Mutations in a minibinder against Holliday junction nuclease RuvC

The starting design is a 63-residue helical minibinder that rests its N-terminal loop, helix 1 and helix 3 against RuvC from Actinomycetota, a nuclease that resolves Holliday junctions.

Target sequence: MSGHRVVGLDLSMTATGVALWDGTTVTVKLKGTGDQRLIGLRDALAYMVDGSELAVIEDMPARLQANAAKAVGFVHGTVRTLLLDLRVPYAAVSPATLKAYATGKGNADKTAMAIAALKRAGLEFGDDNECDAWWLRMAGLDWLGRPEFSLPAAQRDRLIKATWPVPKGNPS

Starting design: MRRPTEEEKPEFYEFLREAKRLKREYKRLTGGKIDPEGFYRFLEKNAPKFPLWMIDVVIKFLL

Backbone model:
């Protein structure tokens, strides 16, 4: 577990997917309404991200309706502030980049993402958000030179589209 | 609530895996819905080696 402290985060106000340092995935589910949920999200994720070498989050979609954009923005602001407070380096990976990394196609749907995980790692997920969080963690590991499985070079090369923080350790 | 130390993280992750399995079992036994008080007792009974604060995290954030 402690060999690579990379966490993947698929952020949402109500159901955030998290891939932990050992590849275990969980979903943070917040009850209630309003901005108090942001405190709950921050507190839950602090349990999971503190001490990480790298957090990989899925960036906001490029186009959202105004109300969705506000909620997504509040969530991302809360989480990025948490990561900065905890001094956890992070990368934001666009949905298209993640999809192209995982499947070869930047417009892949959720089913294609799940099939790719099953094909490459033999894993199935109960939630799409956990699948996406897991792929975010795989991308982070691959960027650090420690992929858990082979992907075509063309897919791996798509990670260059994201902005990555300074790597902590050696590729091996 | 409190956060796990670096030394506690492996046990915390083990508990999260166990709680995930037990959540599925509890849903099967109860016909699909998870009540927090009932699930707390279920975790307490079926995962007794883990400290209560870990159950609190699951009940608060992972249902």
């Amino acid at each position: 577990m402690s060999g690579h402290r990379v966490v993947g985060l698929d952020l949402s106000m109500t159901a955030t997917g998290v891939a932990l340092w050992d590849g275990t995935t969980v979903t943070v589910k917040l009850k209630g309404t309003g901005d108090q949920r942001l405190i709950g999200l921050r507190d839950a994720l602090a349990y999971m991200v503190d001490g990480s070498e790298l957090a990989v989050i899925e960036d906001m979609p490029a186009r959202l309706q105004a109300n969705a954009a506000k909620a997504v923005g509040f969530v991302h602001g809360t989480v990025r502030t948490l990561l900065l407070d905890l001094r956890v380096p992070y990368a934001a990976v666009s949905p298209a980049t993640l999809k192209a990394y995982a499947t070869g196609k930047g417009n892949a749907d959720k089913t294609a993402m799940a099939i790719a995980a099953l094909k490459r790692a033999g894993l199935e997920f109960g939630d799409d958000n956990e699948c996406d969080a897991w792929w975010l963690r795989m991308a982070g590991l691959d960027w650090l030179g420690r992929p858990e499985f082979s992907l075509p070079a063309a897919q791996r090369d798509r990670l260059i589209k994201a902005t990555w923080p300074v790597p902590k350790g050696n590729p091996s | 609530m409190r956060r796990p130390t670096e030394e506690e993280k492996p046990e915390f992750y083990e508990f999260l895996r166990e709680a995930k399995r037990l959540k599925r079992e509890y849903k099967r036994l109860t016909g699909g819905k998870i009540d927090p008080e009932g699930f707390y007792r279920f975790l307490e009974k079926n995962a007794p080696k883990f400290p209560l604060w870990m159950i609190d995290v699951v009940i608060k954030f992972l249902l």

The binder's N-terminal loop lies beside A46, Y47 and D50 of the target. Helix 1 runs from there to the target strand carrying T24 to K29, while helix 3 and the short tail after it meet that strand and the target helix spanning G40 to M48. Every effect described here rests on how a structure prediction model rates the interface, so structures and outcomes alike are computed, not measured. Each variant is made from and compared with the current lead, the best design up to that point.

Variant 1. F61->N, in helix 3, is predicted to weaken binding greatly. F61 lies against target G40, D43, A44 and Y47 and shares a backbone hydrogen bond with target K29. With the smaller, polar asparagine, the binder cannot be placed reliably, which suggests that the starting design depends on the ring's packing. F61 stays.

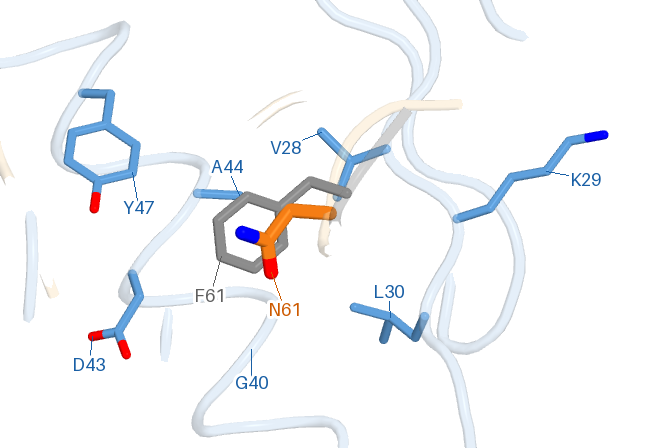
F61->N, with the old side chain in gray, the new one in orange and target residues, including K29, G40, A44 and Y47, in blue. Dashes in these pictures mark polar contacts in a single prediction; the description keeps to bonds found in a majority of the models.

Variant 2. F12->Y, in helix 1, is expected to reduce affinity sharply. F12 sits against target Y47, and the variant has no dependable bound position. Tyrosine adds only a hydroxyl, so the site may lack either room or a hydrogen-bond partner for it. The mutation is dropped.

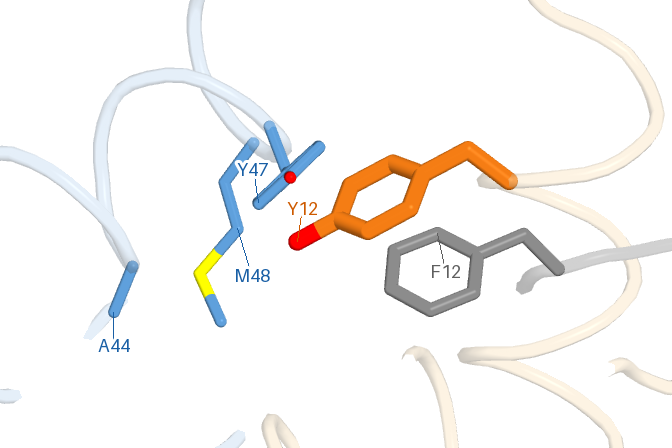
F12->Y beside target A44, Y47 and M48.

Variant 3. Y13->F, one position along, is predicted to strengthen binding. Y13 touches target M1, L20, W21 and D22. The phenylalanine keeps L20 and W21, gives up the other two and reaches target M48. Binder L16 also gains contact with target L20, and binder K20 packs against target T25. Removing the hydroxyl probably lets the ring settle into a largely nonpolar patch. This variant becomes the current lead.

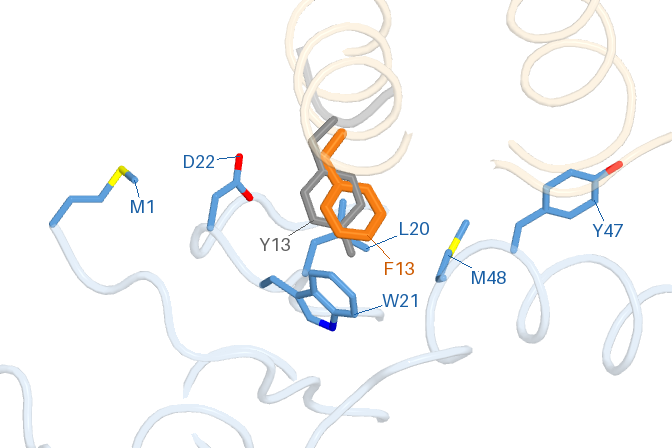
Y13->F among target M1, L20, W21, D22 and M48.

Variant 4. With K9->F, in helix 1, predicted binding is far weaker. K9 lies along target W21 and hydrogen-bonds to the backbone of target Y47 and D50. A phenyl ring cannot donate those bonds, which may be why no trustworthy arrangement of the complex emerges. The lead keeps K9.

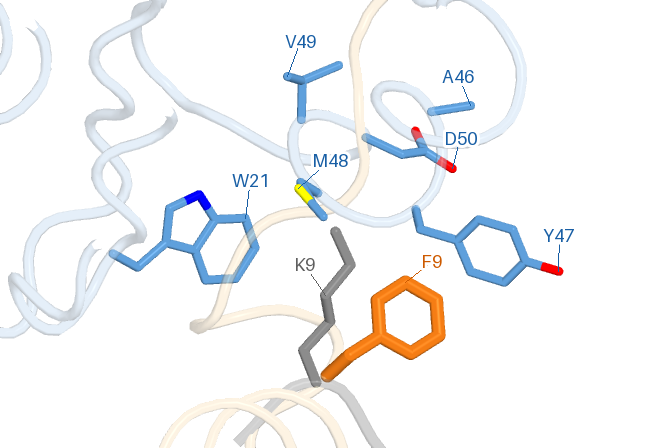
K9->F, with the variant laid onto the earlier design's pose, near target W21, Y47 and D50.

Variant 5. K20->Y, farther along helix 1, is expected to reduce affinity by a wide margin. The lysine packs against target T25, hydrogen-bonds to both its backbone and its side chain, and forms a salt bridge with target E130. The variant's placement is uncertain, but a neutral, rigid ring seems unlikely to reproduce this network. K20 is retained.

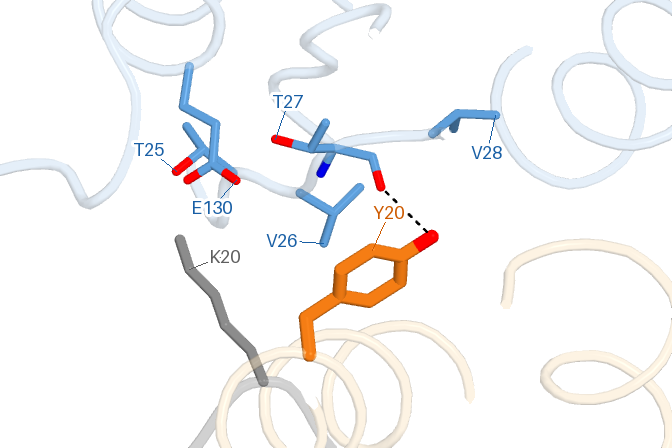
K20->Y next to target T25, V26, T27 and E130.

Variant 6. I59->Y, in helix 3, is predicted to weaken binding. I59 only grazes target K31. The variant gains a backbone hydrogen bond to that residue, but binder L62 loses its contact with target V26. The new bond may be worth less than the nonpolar packing given up. The lead is unchanged.

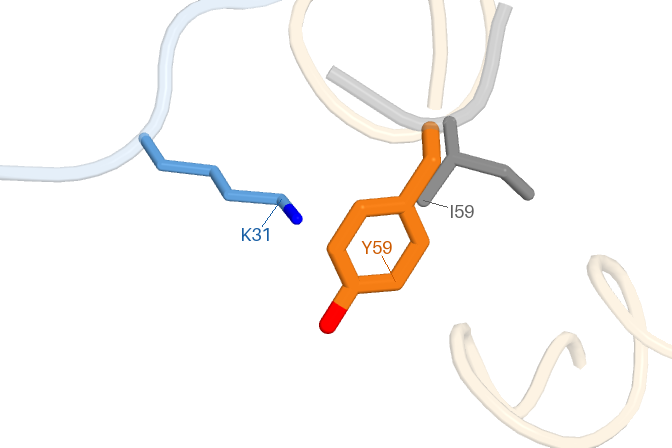
I59->Y near target K31.

Variant 7. At the C-terminus, L63->Y is expected to reduce affinity. L63 makes only glancing contact with target K29 and K31, whereas tyrosine rests against K31. Elsewhere, binder K20, W53 and L62 lose their packing with target T25, Y47 and V26, respectively. Accommodating a ring at this edge may shift the rest of the interface, and the lead keeps its leucine.

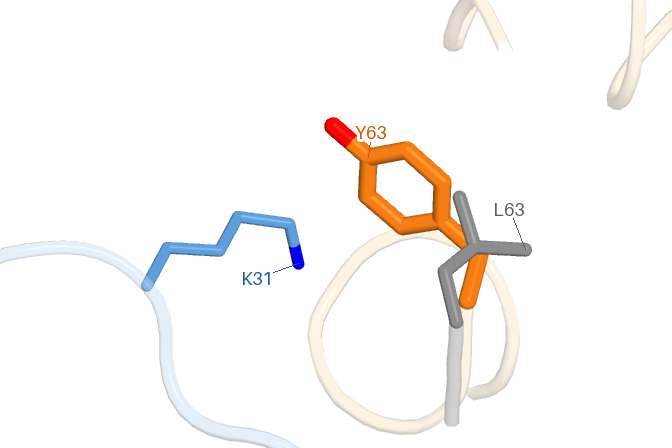
L63->Y alongside target K31.

Variant 8. V57->F, in helix 3, is expected to enhance affinity. Valine reaches only target Y47, while phenylalanine also covers target A44. The larger side chain appears to fill space along the target helix, outweighing the loss of contact between binder L62 and target M48. The current lead now carries F13 and F57.

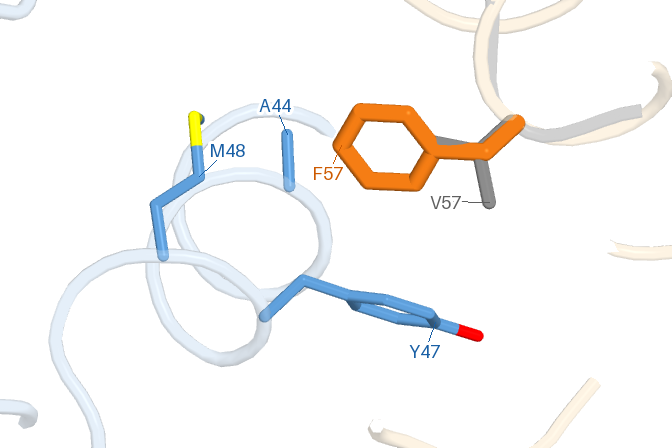
V57->F facing target A44, Y47 and M48.

Variant 9. In the N-terminal loop, R3->L is predicted to strengthen binding. R3 lies against target A46 and Y47 and forms a salt bridge with target D50. Leucine gives up the charge pair but packs against all three. Binder M1 also gains contact with target D43, and binder F57 with target M48. Salt bridges open to water often contribute little, so a compact nonpolar fit may be worth more here. L3 joins the current lead.

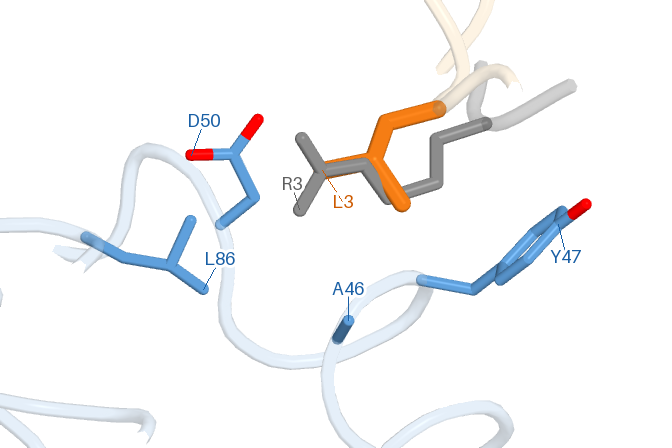
R3->L with target A46, Y47, D50 and L86.

Variant 10. F61->N, now made in the updated lead, leaves predicted binding about the same. Here F61 touches target G40 and A44. Asparagine loses G40 but keeps A44 and the backbone hydrogen bond to target K29. One reading of the contrast with variant 1 is that binder F57 now supplies packing that once depended on F61, although the two backgrounds differ by three mutations and none is isolated as the cause. The lead retains F61.

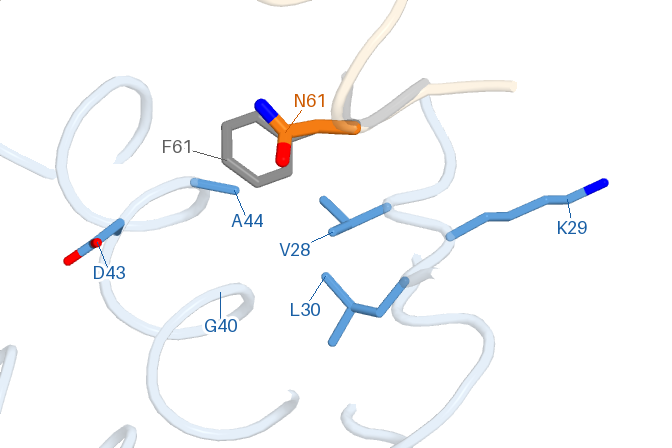
F61->N in the updated lead, near target K29, G40, D43 and A44.

Variant 11. F57->M is expected to reduce affinity. From helix 3, the ring spans target A44, Y47 and M48, but methionine contacts only Y47. Binder L62 regains target M48, so the pattern resembles the earlier one with valine. Both comparisons suggest that a broad ring covers this surface better than a small or flexible nonpolar side chain. F57 stays.

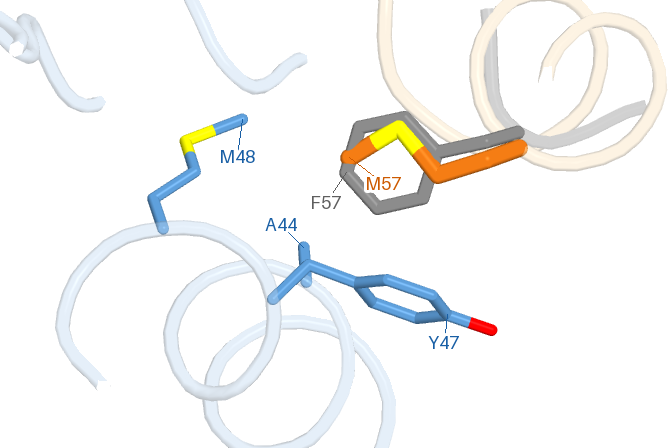
F57->M opposite target A44, Y47 and M48.

Variant 12. L62->Q, in the tail, is predicted to weaken binding. Leucine sits on target V26 and V28, whereas glutamine lies against target K29. Binder L63 takes over both valines and binder F61 reaches target V28. Farther off, binder E6 loses its packing with target R5, and binder K23 is no longer near target K29. A polar amide probably suits the valines poorly, and the rearrangement seems not to make up for it. The mutation is not kept.

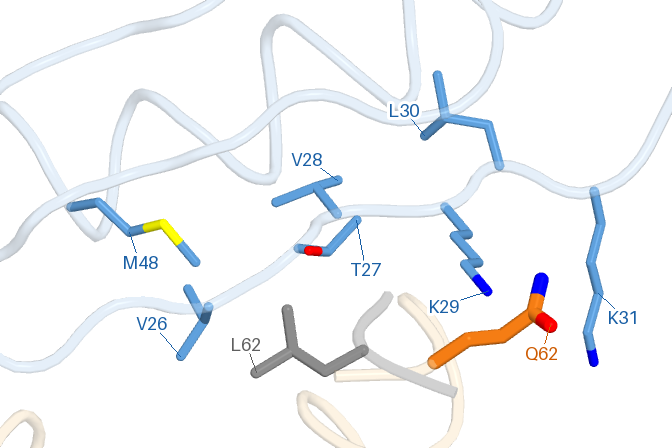
L62->Q beside target V26, V28, K29 and M48.

Variant 13. For P4->R, in the N-terminal loop, the expected result is lower affinity. Proline rests on target Y47, while arginine finds no lasting partner. Binder M1 also loses target D43, and binder L3 loses target A46 and D50. Proline's rigidity may hold the loop in a shape that lets its neighbors pack. P4 remains.

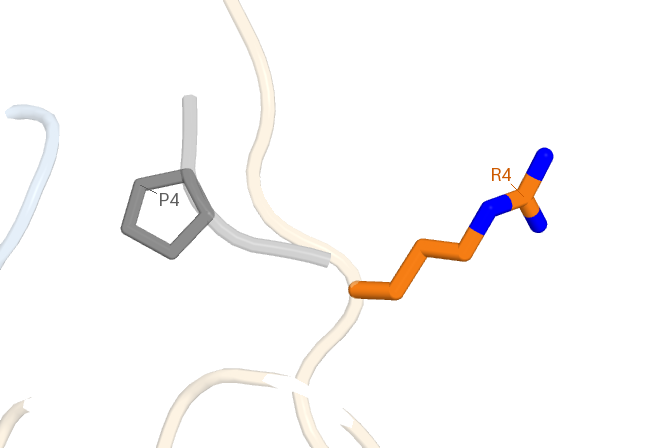
P4->R, with the old binder laid onto the new pose and no target residue close enough to draw.

Variant 14. L3->Y is predicted to weaken binding severely. Tyrosine keeps the leucine's contacts with target A46 and D50 but exchanges target Y47 for L86. Losing Y47 may matter, though the contacts alone do not explain so large a drop. The lead stands.

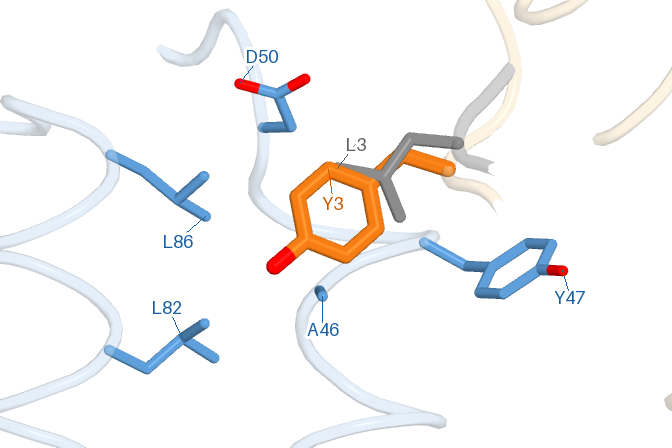
L3->Y among target A46, Y47, D50, L82 and L86.

Variant 15. L3->S is expected to reduce affinity greatly. Where leucine covers target A46, Y47 and D50, serine merely brushes Y47. Binder M1 and E6 also lose their packing with target D43 and R5, respectively. Serine is probably too small and polar, yet the longer arginine and bulkier tyrosine also trail leucine, pointing to a need for moderate size and nonpolar character together. L3 is kept.

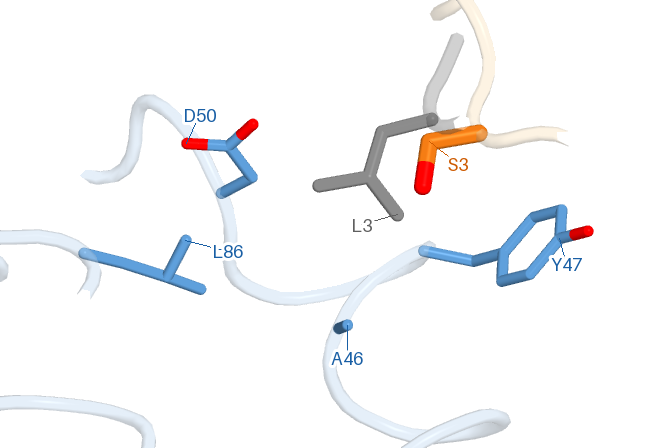
L3->S near target A46, Y47, D50 and L86.

Variant 16. K23->R, in helix 1, has no appreciable effect on expected affinity. Either side chain places a positive charge close to target K29, so any repulsion presumably persists. The lead keeps K23.

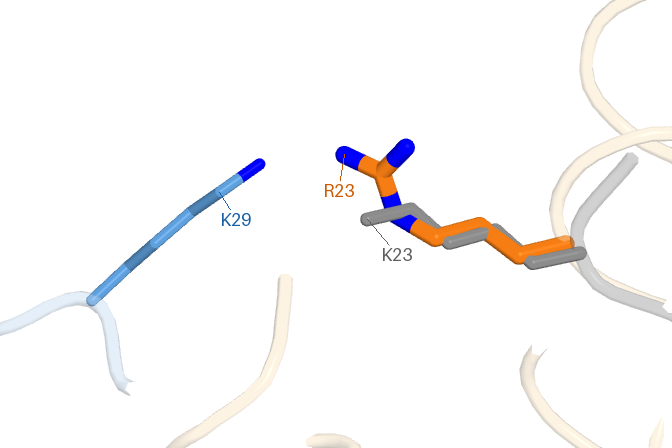
K23->R next to target K29.

The best design overall is variant 9, which combines Y13->F, V57->F and R3->L. It is predicted to bind far more strongly than the starting design, and its interface is modelled with confidence.

Final design: MRLPTEEEKPEFFEFLREAKRLKREYKRLTGGKIDPEGFYRFLEKNAPKFPLWMIDFVIKFLL

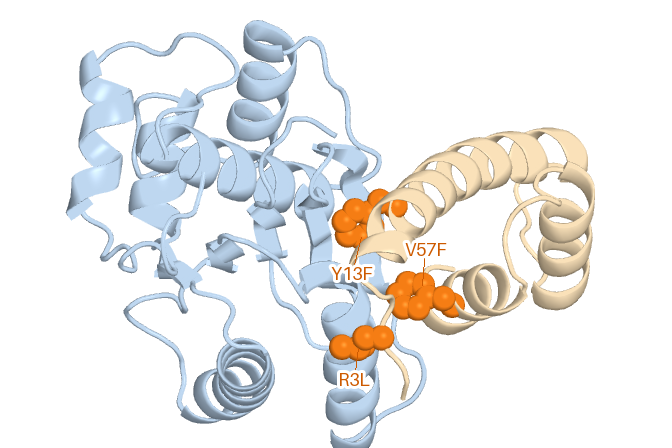
The whole final complex, with the target in pale blue, the binder in pale orange and the changed side chains L3, F13 and F57 as orange spheres.

The predictions favor a binder that surrounds target Y47 and its helical neighbors A44, A46 and M48 with well-fitted nonpolar side chains. On the binder, that means leucine at 3, proline at 4 and phenylalanine at 12 and 57. Phenylalanine at 13 extends this surface to target L20 and W21, and leucine at 62 covers target V26 and V28. Lysine is favored at two polar anchors: position 9, which bonds to the target backbone at Y47 and D50, and position 20, which engages target T25 and E130. The ring at 61 matters greatly in the starting design but can give way to asparagine in the final one, and position 23 accepts lysine or arginine.

The same predictions argue against aromatic replacements for the two lysine anchors, ring hydroxyls at 12 and 13, serine or tyrosine at 3, arginine at 4, valine or methionine at 57, and glutamine at 62. They also disfavor tyrosine at 59 or 63, where a new contact with target K31 comes with lost packing elsewhere.